# Fitting a nanobody to an LprI-like protein from Lysobacter

The target, a Lysobacter protein with a lysozyme inhibitor LprI-like N-terminal domain, has this sequence: MTRPSYDHCLEQTEGVTPAIQECVDTEYEYQDKRLNDAYKALLTKLPQERHDGLREQQRAWIKKRDADCDTGPEPGQGQTLEANACLVDMTAARAGELEAMLAGA

The starting nanobody, numbered sequentially along its chain, is: QVKLEESGGGSVQAGGSLRLSCAASGHTSRFDGMGWFRQVPGKEREGVARIIRFDGDTWYADSVRDRFTISQDNAKNTVYLQMNSLKLEDTAIYYCTLLRHPYIISASGINVWGQGTQVTVSS

Predicted structure:
Amino acid sequence: MTRPSYDHCLEQTEGVTPAIQECVDTEYEYQDKRLNDAYKALLTKLPQERHDGLREQQRAWIKKRDADCDTGPEPGQGQTLEANACLVDMTAARAGELEAMLAGA
Amino acid sequence: QVKLEESGGGSVQAGGSLRLSCAASGHTSRFDGMGWFRQVPGKEREGVARIIRFDGDTWYADSVRDRFTISQDNAKNTVYLQMNSLKLEDTAIYYCTLLRHPYIISASGINVWGQGTQVTVSS
Repeated sequence: MTRPSYDHCLEQTEGVTPAIQECVDTEYEYQDKRLNDAYKALLTKLPQERHDGLREQQRAWIKKRDADCDTGPEPGQGQTLEANACLVDMTAARAGELEAMLAGA
Repeated sequence: QVKLEESGGGSVQAGGSLRLSCAASGHTSRFDGMGWFRQVPGKEREGVARIIRFDGDTWYADSVRDRFTISQDNAKNTVYLQMNSLKLEDTAIYYCTLLRHPYIISASGINVWGQGTQVTVSS
């Protein structure tokens, strides 16, 4: 889940592209840290024989995310913004998945 | 708002070494890869080395494997390319990049590029 502060930030932009991009970048930094913290905690908690599987799952997720959020070779500003917002949503969802795995470990 | 600052290029005799550095600033976290491409005049840019920022997984072009080493300092948002045993064919402009699709080594798409630094290897 993205944070309520992300929705609030977007509402305040009045559709101005640089302002929207700032909201997206700020939320991405949060969700990316959230995801990475959960991933590192999983590596610490899971036995060594499970580490390669987790790394491969994460690499597969990155490939899927990049394919789903792809802009093609020469994106305009709007396409770049949409792709970056797509990254936020995918990262927030993955962070939640890893956190759930961590709680069950 | 993302910037790359490259350093470390120059001239060296064959068999010598150079170390390139590239510091990234701005909102860089949406790029899961950093790396280096190079370009010989009249040819397209080709990938040299790439590192996956979250786990340090590396990739090297066959022509540089075992001679070049890519590394990162995530606290400084900096990537390094140690180039040893340099050959005449390593002469090129080297570009640092932030890679959106780090598992597809391509110059296309949403990437951020440095301005390039010349590496010249002489006999």

The site is mostly helical. Initially, the binder's CDR1 loop lies by target Asp25 and Tyr28, CDR2 meets target Tyr39, Arg59 and Ile62, and CDR3 reaches toward target Asp66, Asp70 and Asn84.

All structures here, and all verdicts on binding, come from computation rather than experiment. Each candidate is made from the incumbent, the best design so far, and compared with it. Changes always refer to binder residues.

## CDR2 and the neighboring loops

What happens with D57Q+P102Q, which places glutamines in CDR2 and CDR3? Predicted affinity decreases. Binder Asp57 forms a salt bridge with target Arg59, while binder Pro102 only grazes target Asp66. The candidate has no reliable pose to inspect, but losing a charge pair or loosening a proline-stiffened loop could each be costly.

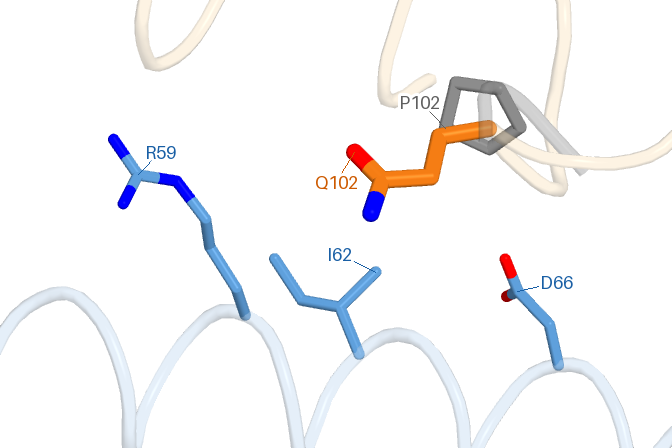
P102Q near target Arg59, Ile62 and Asp66, with the old side chain gray, the new one orange and target residues blue. Here and below, any dashes link polar atoms that lie close in one sampled model; some don't hold up in repeat predictions, and the text doesn't count them.

How does F54M+Y103Q, replacing aromatic rings in the same loops, fare? It comes out behind in the prediction. Binder Phe54 rests against target Tyr39, Gln58, Arg59 and Ile62, and binder Tyr103 against target Arg59, Ile62 and Lys63. Flexible replacements may cover this surface less well, although the model cannot place them with confidence.

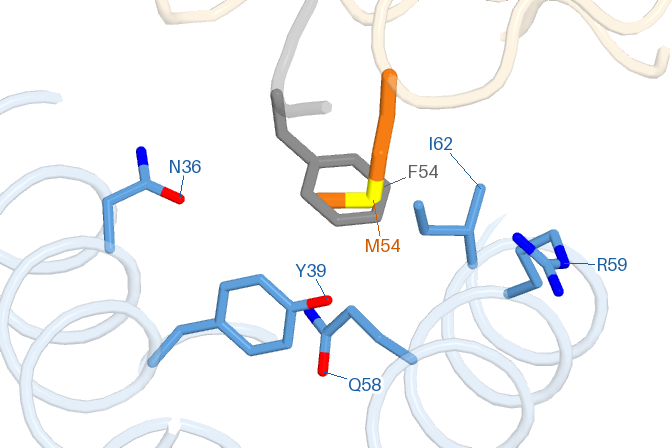
F54M beside target Tyr39, Gln58, Arg59 and Ile62.

What about S29E+D57W, adding an acid to CDR1 and removing one from CDR2? The pair is predicted to weaken binding. Binder Ser29 hydrogen-bonds to target Glu29, which a glutamate might repel, and tryptophan cannot reproduce binder Asp57's salt bridge to target Arg59. With no trustworthy pose, both explanations remain inferences.

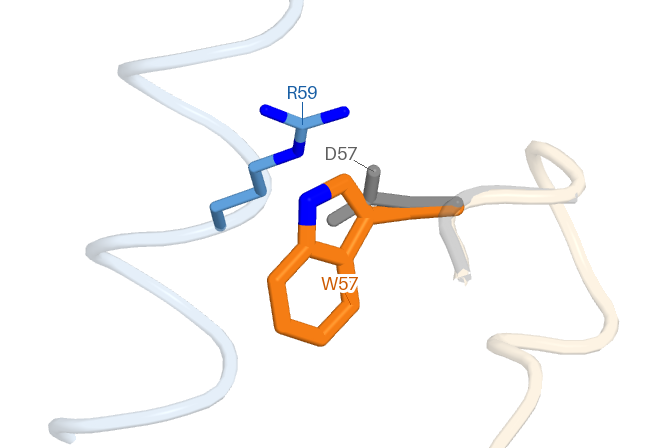
D57W overlaid on the incumbent's pose, with target Arg59.

## CDR3 and the surfaces around it

What follows from R30K+S108D, in CDR1 and CDR3? The predicted effect is negative, and the pose is uncertain. Binder Arg30 pairs with target Asp25 and lies against target Tyr28, Asn84 and Leu87. Lysine keeps the charge but has a different reach. Binder Ser108 merely brushes target Pro73, yet its new charge could equally be responsible.

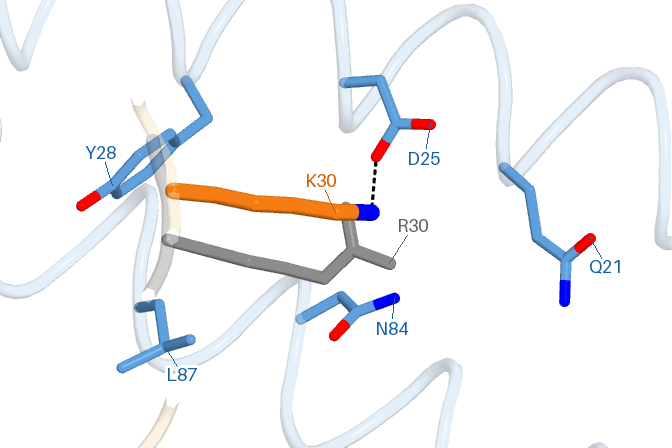
R30K among target Asp25, Tyr28, Asn84 and Leu87.

Where does H101N+G109D, entirely within CDR3, land? It is predicted to diminish binding. Binder His101 touches target Asp66 and hydrogen-bonds to target Asp70, while binder Gly109 makes a backbone hydrogen bond with target Pro73. No dependable pose emerges, but another acid may be unwelcome near this acidic patch.

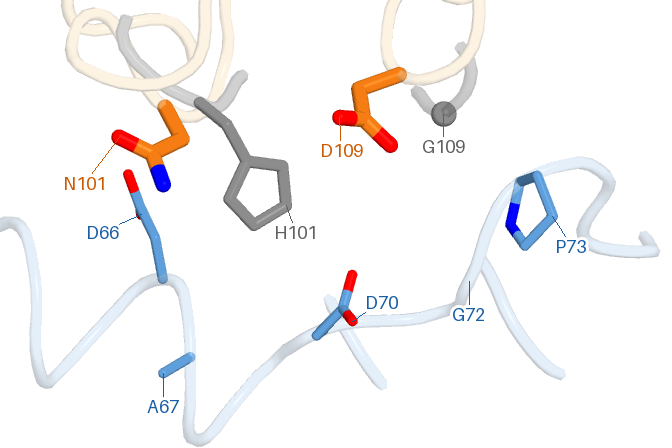
H101N+G109D overlaid on the incumbent's pose, near target Asp66, Asp70 and Pro73.

And Y103Q+G109H, in the same loop? Predicted affinity falls, with no clear placement. The binder gives up the Tyr103 ring that covers target Ile62, and the glycine beside target Pro73. Glycine permits backbone shapes that other residues resist, which could explain both substitutions at 109, though neither is tested alone.

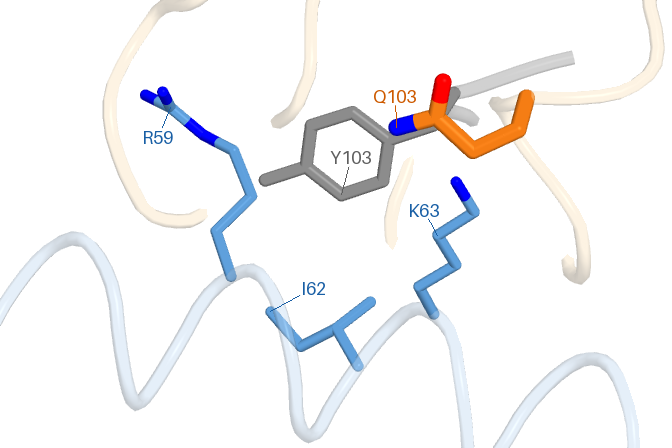
Y103Q beside target Arg59, Ile62 and Lys63.

Does R100K+Y103L, retaining a positive charge and a hydrophobic side chain in CDR3, help or hurt? The prediction puts it behind. Binder Arg100 hydrogen-bonds to target Asn84 and touches target Leu87, and leucine lacks the flat face that binder Tyr103 lays on the target helix. Shape may matter as much as chemical class, but the candidate's geometry is unresolved.

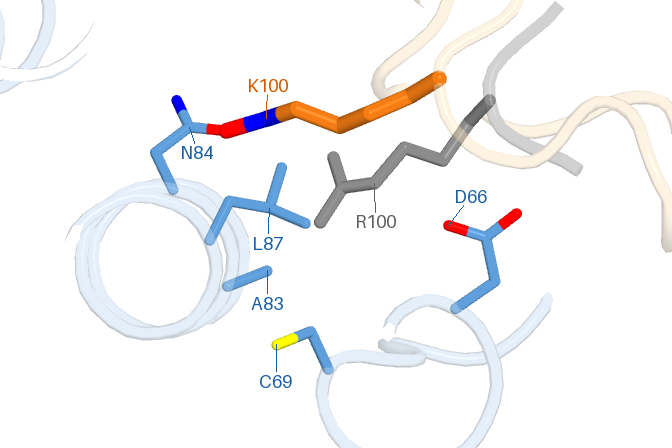
R100K near target Asp66, Asn84 and Leu87.

What does R100Q+H101P do at adjacent CDR3 positions? Predicted affinity stays about level. Binder Gln100 keeps the hydrogen bond to target Asn84. Binder Pro101 still touches target Asp66, trading the Asp70 bond for a backbone bond to target Thr71. As the pose shifts, binder Tyr103 bonds to target Asp66, but binder Phe54 leaves target Tyr39 and Gln58. Gains and losses seem to cancel, and the incumbent stays.

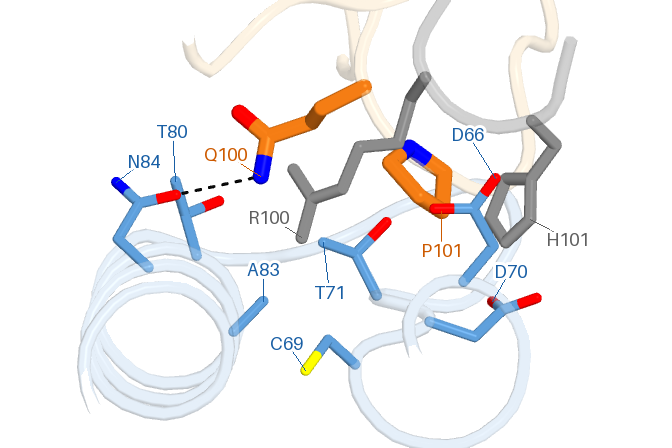
R100Q+H101P with target Asp66, Asp70, Thr71 and Asn84.

How about Y103R+S108D, putting opposite charges into CDR3? This candidate is predicted to weaken binding and cannot be positioned reliably. Arginine would bring positive charge to where binder Tyr103 meets target Arg59 and Lys63. Repulsion is plausible, but neutral replacements also appear in losing candidates, so the missing ring or the accompanying aspartate may matter instead.

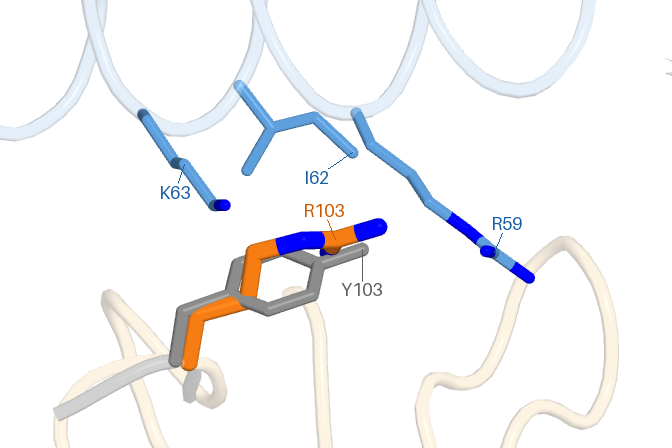
Y103R overlaid on the incumbent's pose, beside target Arg59, Ile62 and Lys63.

## CDR1 and the helical face

What is the effect of F31W+I104R, enlarging a CDR1 ring and adding a charge to CDR3? Predicted affinity increases, and this becomes the incumbent. Binder Ile104 has no lasting target contact, whereas Arg104 forms a salt bridge with target Asp70. Neither ring at binder position 31 touches the target steadily. Binder Asp55 gains contact with target Arg55, while binder Arg100 loses its bond to target Asn84. The new charge pair is the likeliest benefit, though the changes are not separated.

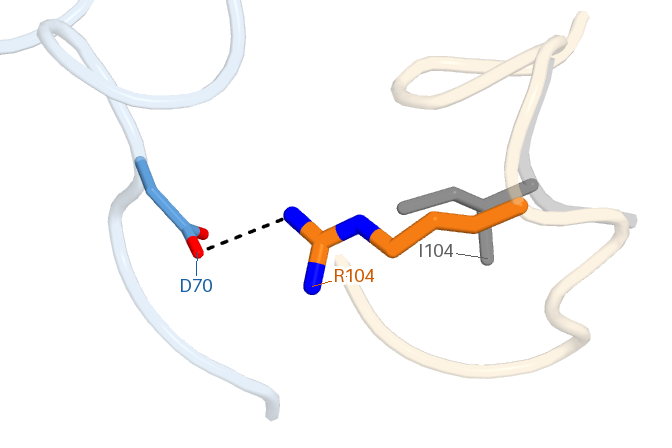
I104R with target Asp70.

What comes of R30L+F54L, placing leucines in CDR1 and CDR2? It is predicted to boost binding greatly, and both changes carry forward. The pose shifts: binder Arg30's contacts, including its salt bridge to target Asp25, give way to Leu30 packing on target Tyr39 and bonding through its backbone to target Asn36. Binder Leu54 keeps most of the phenylalanine's partners, except target Ile62.

Binder Trp31 now touches target Leu35, and it and binder Ser29 hydrogen-bond to target Asp32. Binder Asp32 loses its salt bridge to target Arg65. The reseating of CDR1 may matter more than either leucine itself.

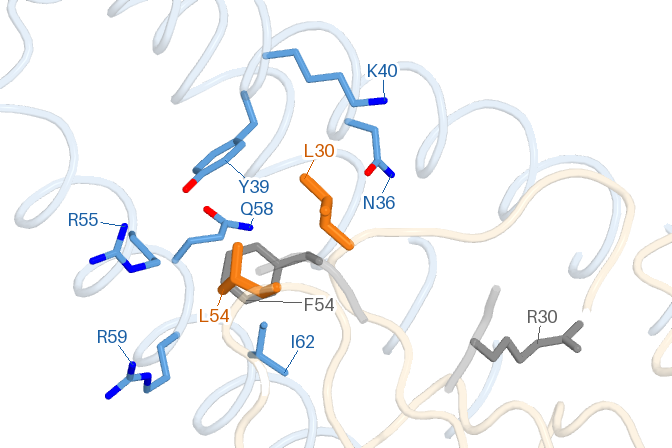
R30L+F54L near target Asn36, Tyr39, Arg55 and Arg59.

How does the new incumbent respond to H101P+I110Y in CDR3? Predicted affinity drops sharply. Binder Pro101 presses on target Asp66, which histidine by now only skims. Binder Ile110 sits on target Asn84, but Tyr110 lies against target Thr17, Gln21 and Thr80. In the shifted pose, binder Arg100 loses target Tyr28 and Arg65, and binder Trp31 loses target Trp61. Proline appeared earlier in a neutral candidate, so the bulky tyrosine is suspect, although the surroundings have since changed.

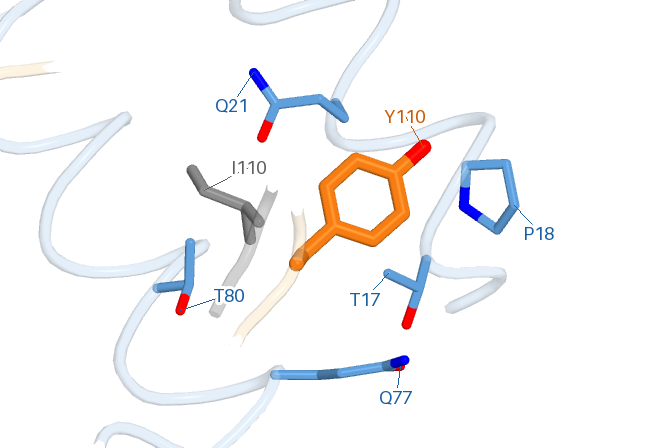
I110Y near target Thr17, Gln21 and Thr80, with the incumbent overlaid on the new pose.

What if L30S+L54E makes both leucine positions polar? The predicted effect is positive, giving a new incumbent. Binder Ser30 has no steady contact, relinquishing target Asn36 and Tyr39. Binder Glu54 exchanges leucine's packing for a salt bridge with target Arg55. The pose adjusts again, and binder Trp31 leaves target Asp32, Leu35 and Asn36 to hydrogen-bond with target Tyr39 and pack on target Arg55. An acid plausibly suits this arginine-rich surface, while the smaller serine may give the tryptophan room.

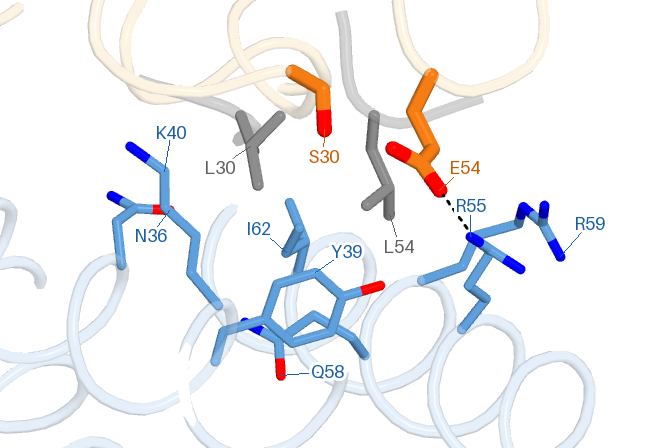
L30S+L54E near target Asn36, Tyr39, Arg55 and Arg59.

## CDR3 and its flanking loops

Where does P102Y+S108N, enlarging two CDR3 residues, lead? It falls far behind in the prediction, without a credible pose. In the incumbent, binder Pro102 now rests on target Ile62, and binder Ser108 makes a backbone hydrogen bond with target Asn84. Larger residues may distort this stretch of loop, consistent with the earlier substitutions at both positions.

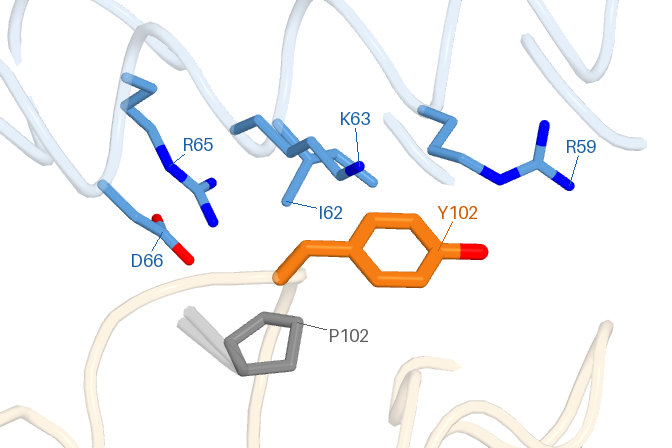
P102Y overlaid on the incumbent's pose, near target Ile62, Arg65 and Asp66.

What results from R104E+I110T, a charge reversal and a smaller, polar residue in CDR3? The pair is predicted to weaken binding severely. Binder Arg104 lies against target Asp66 and Asp70, hydrogen-bonding to target Asn84 and the Cys69 backbone. Binder Ile110 packs on target Tyr28, Asn84 and Leu87. The candidate adopts a different pose in which neither replacement holds a contact. Charge repulsion and lost hydrophobic packing probably both contribute.

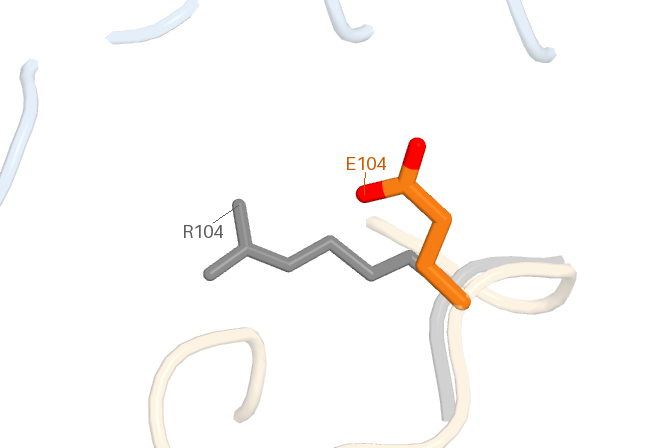
R104E with the incumbent overlaid on the new pose, where no target residue is close enough to draw.

How does W31I+Y103N, removing rings from CDR1 and CDR3, compare? Predicted affinity decreases steeply, and no convincing pose remains. Binder Trp31 spans target Tyr39, Arg55, Gln58, Arg59 and Ile62, while binder Tyr103 covers target Ile62, Lys63 and Asp66. The smaller replacements probably cannot fill these surfaces, and isoleucine cannot supply tryptophan's side-chain hydrogen bond.

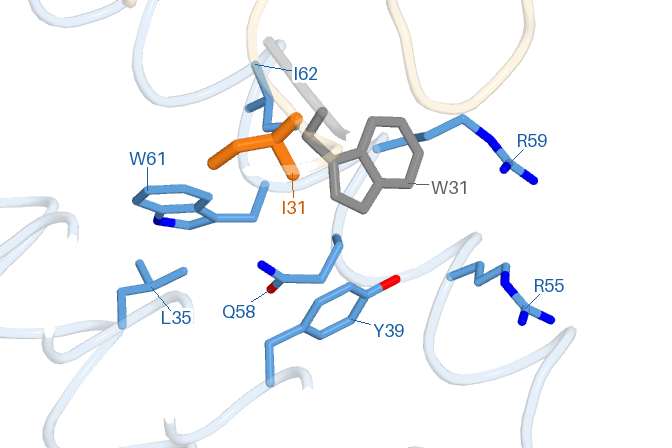
W31I among target Tyr39, Arg55, Gln58, Arg59 and Ile62.

What happens when D55Y+R100S neutralizes charges in CDR2 and CDR3? The predicted effect is strongly negative. Binder Tyr55 replaces the salt bridge to target Arg59 with packing and hydrogen bonds to the backbone of target Arg55 and Arg59. Binder Ser100 keeps contact with target Tyr28 and Arg65 but lacks arginine's salt bridge to target Asp32. The pose shifts, and binder Trp31 loses its bond to target Tyr39. Binder Asp57 pairs with target Arg59, apparently without making up the loss.

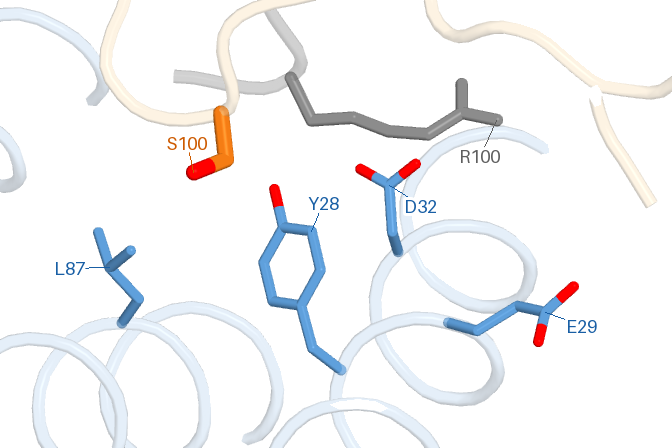
R100S near target Tyr28, Glu29, Asp32 and Leu87.

## What this target wants from a binder

The best design carries R30S+F31W+F54E+I104R and comes out far ahead of the start in the prediction, with a confidently modelled interface.

Its sequence is: QVKLEESGGGSVQAGGSLRLSCAASGHTSSWDGMGWFRQVPGKEREGVARIIREDGDTWYADSVRDRFTISQDNAKNTVYLQMNSLKLEDTAIYYCTLLRHPYRISASGINVWGQGTQVTVSS

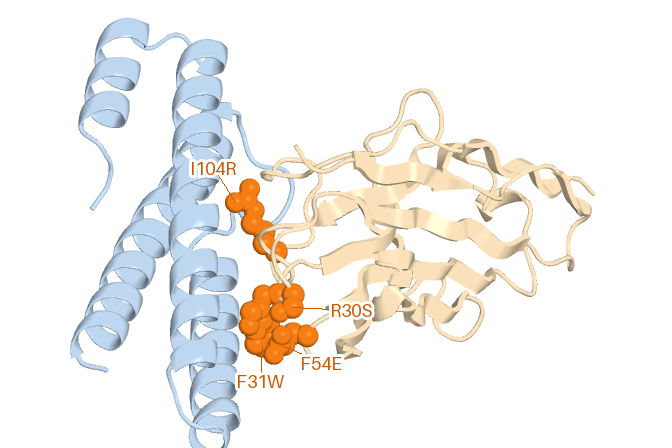
The final complex, with the target pale blue, the binder pale orange and side chains that differ from the start as orange spheres.

The predictions favor aromatic rings on the helical face: binder Trp31 between target Tyr39 and Ile62, and binder Tyr103 over target Ile62 and Lys63. They also favor complementary charges, with binder Glu54 and Asp55 facing target Arg55 and Arg59, binder Arg100 meeting target Asp32, and binder Arg104 beside target Asp66 and Asp70. Binder Ile110 supplies a compact hydrophobic contact with target Tyr28 and Leu87, while position 30 can be small.

They argue against removing those rings or charges, replacing binder Pro102, or enlarging binder Ser108 and Gly109. The final model also leaves binder Asp32 close to target Asp32, a like-charge pairing that no candidate addresses directly. Because every candidate combines changes, these preferences are inferences from pairs and their modelled contacts.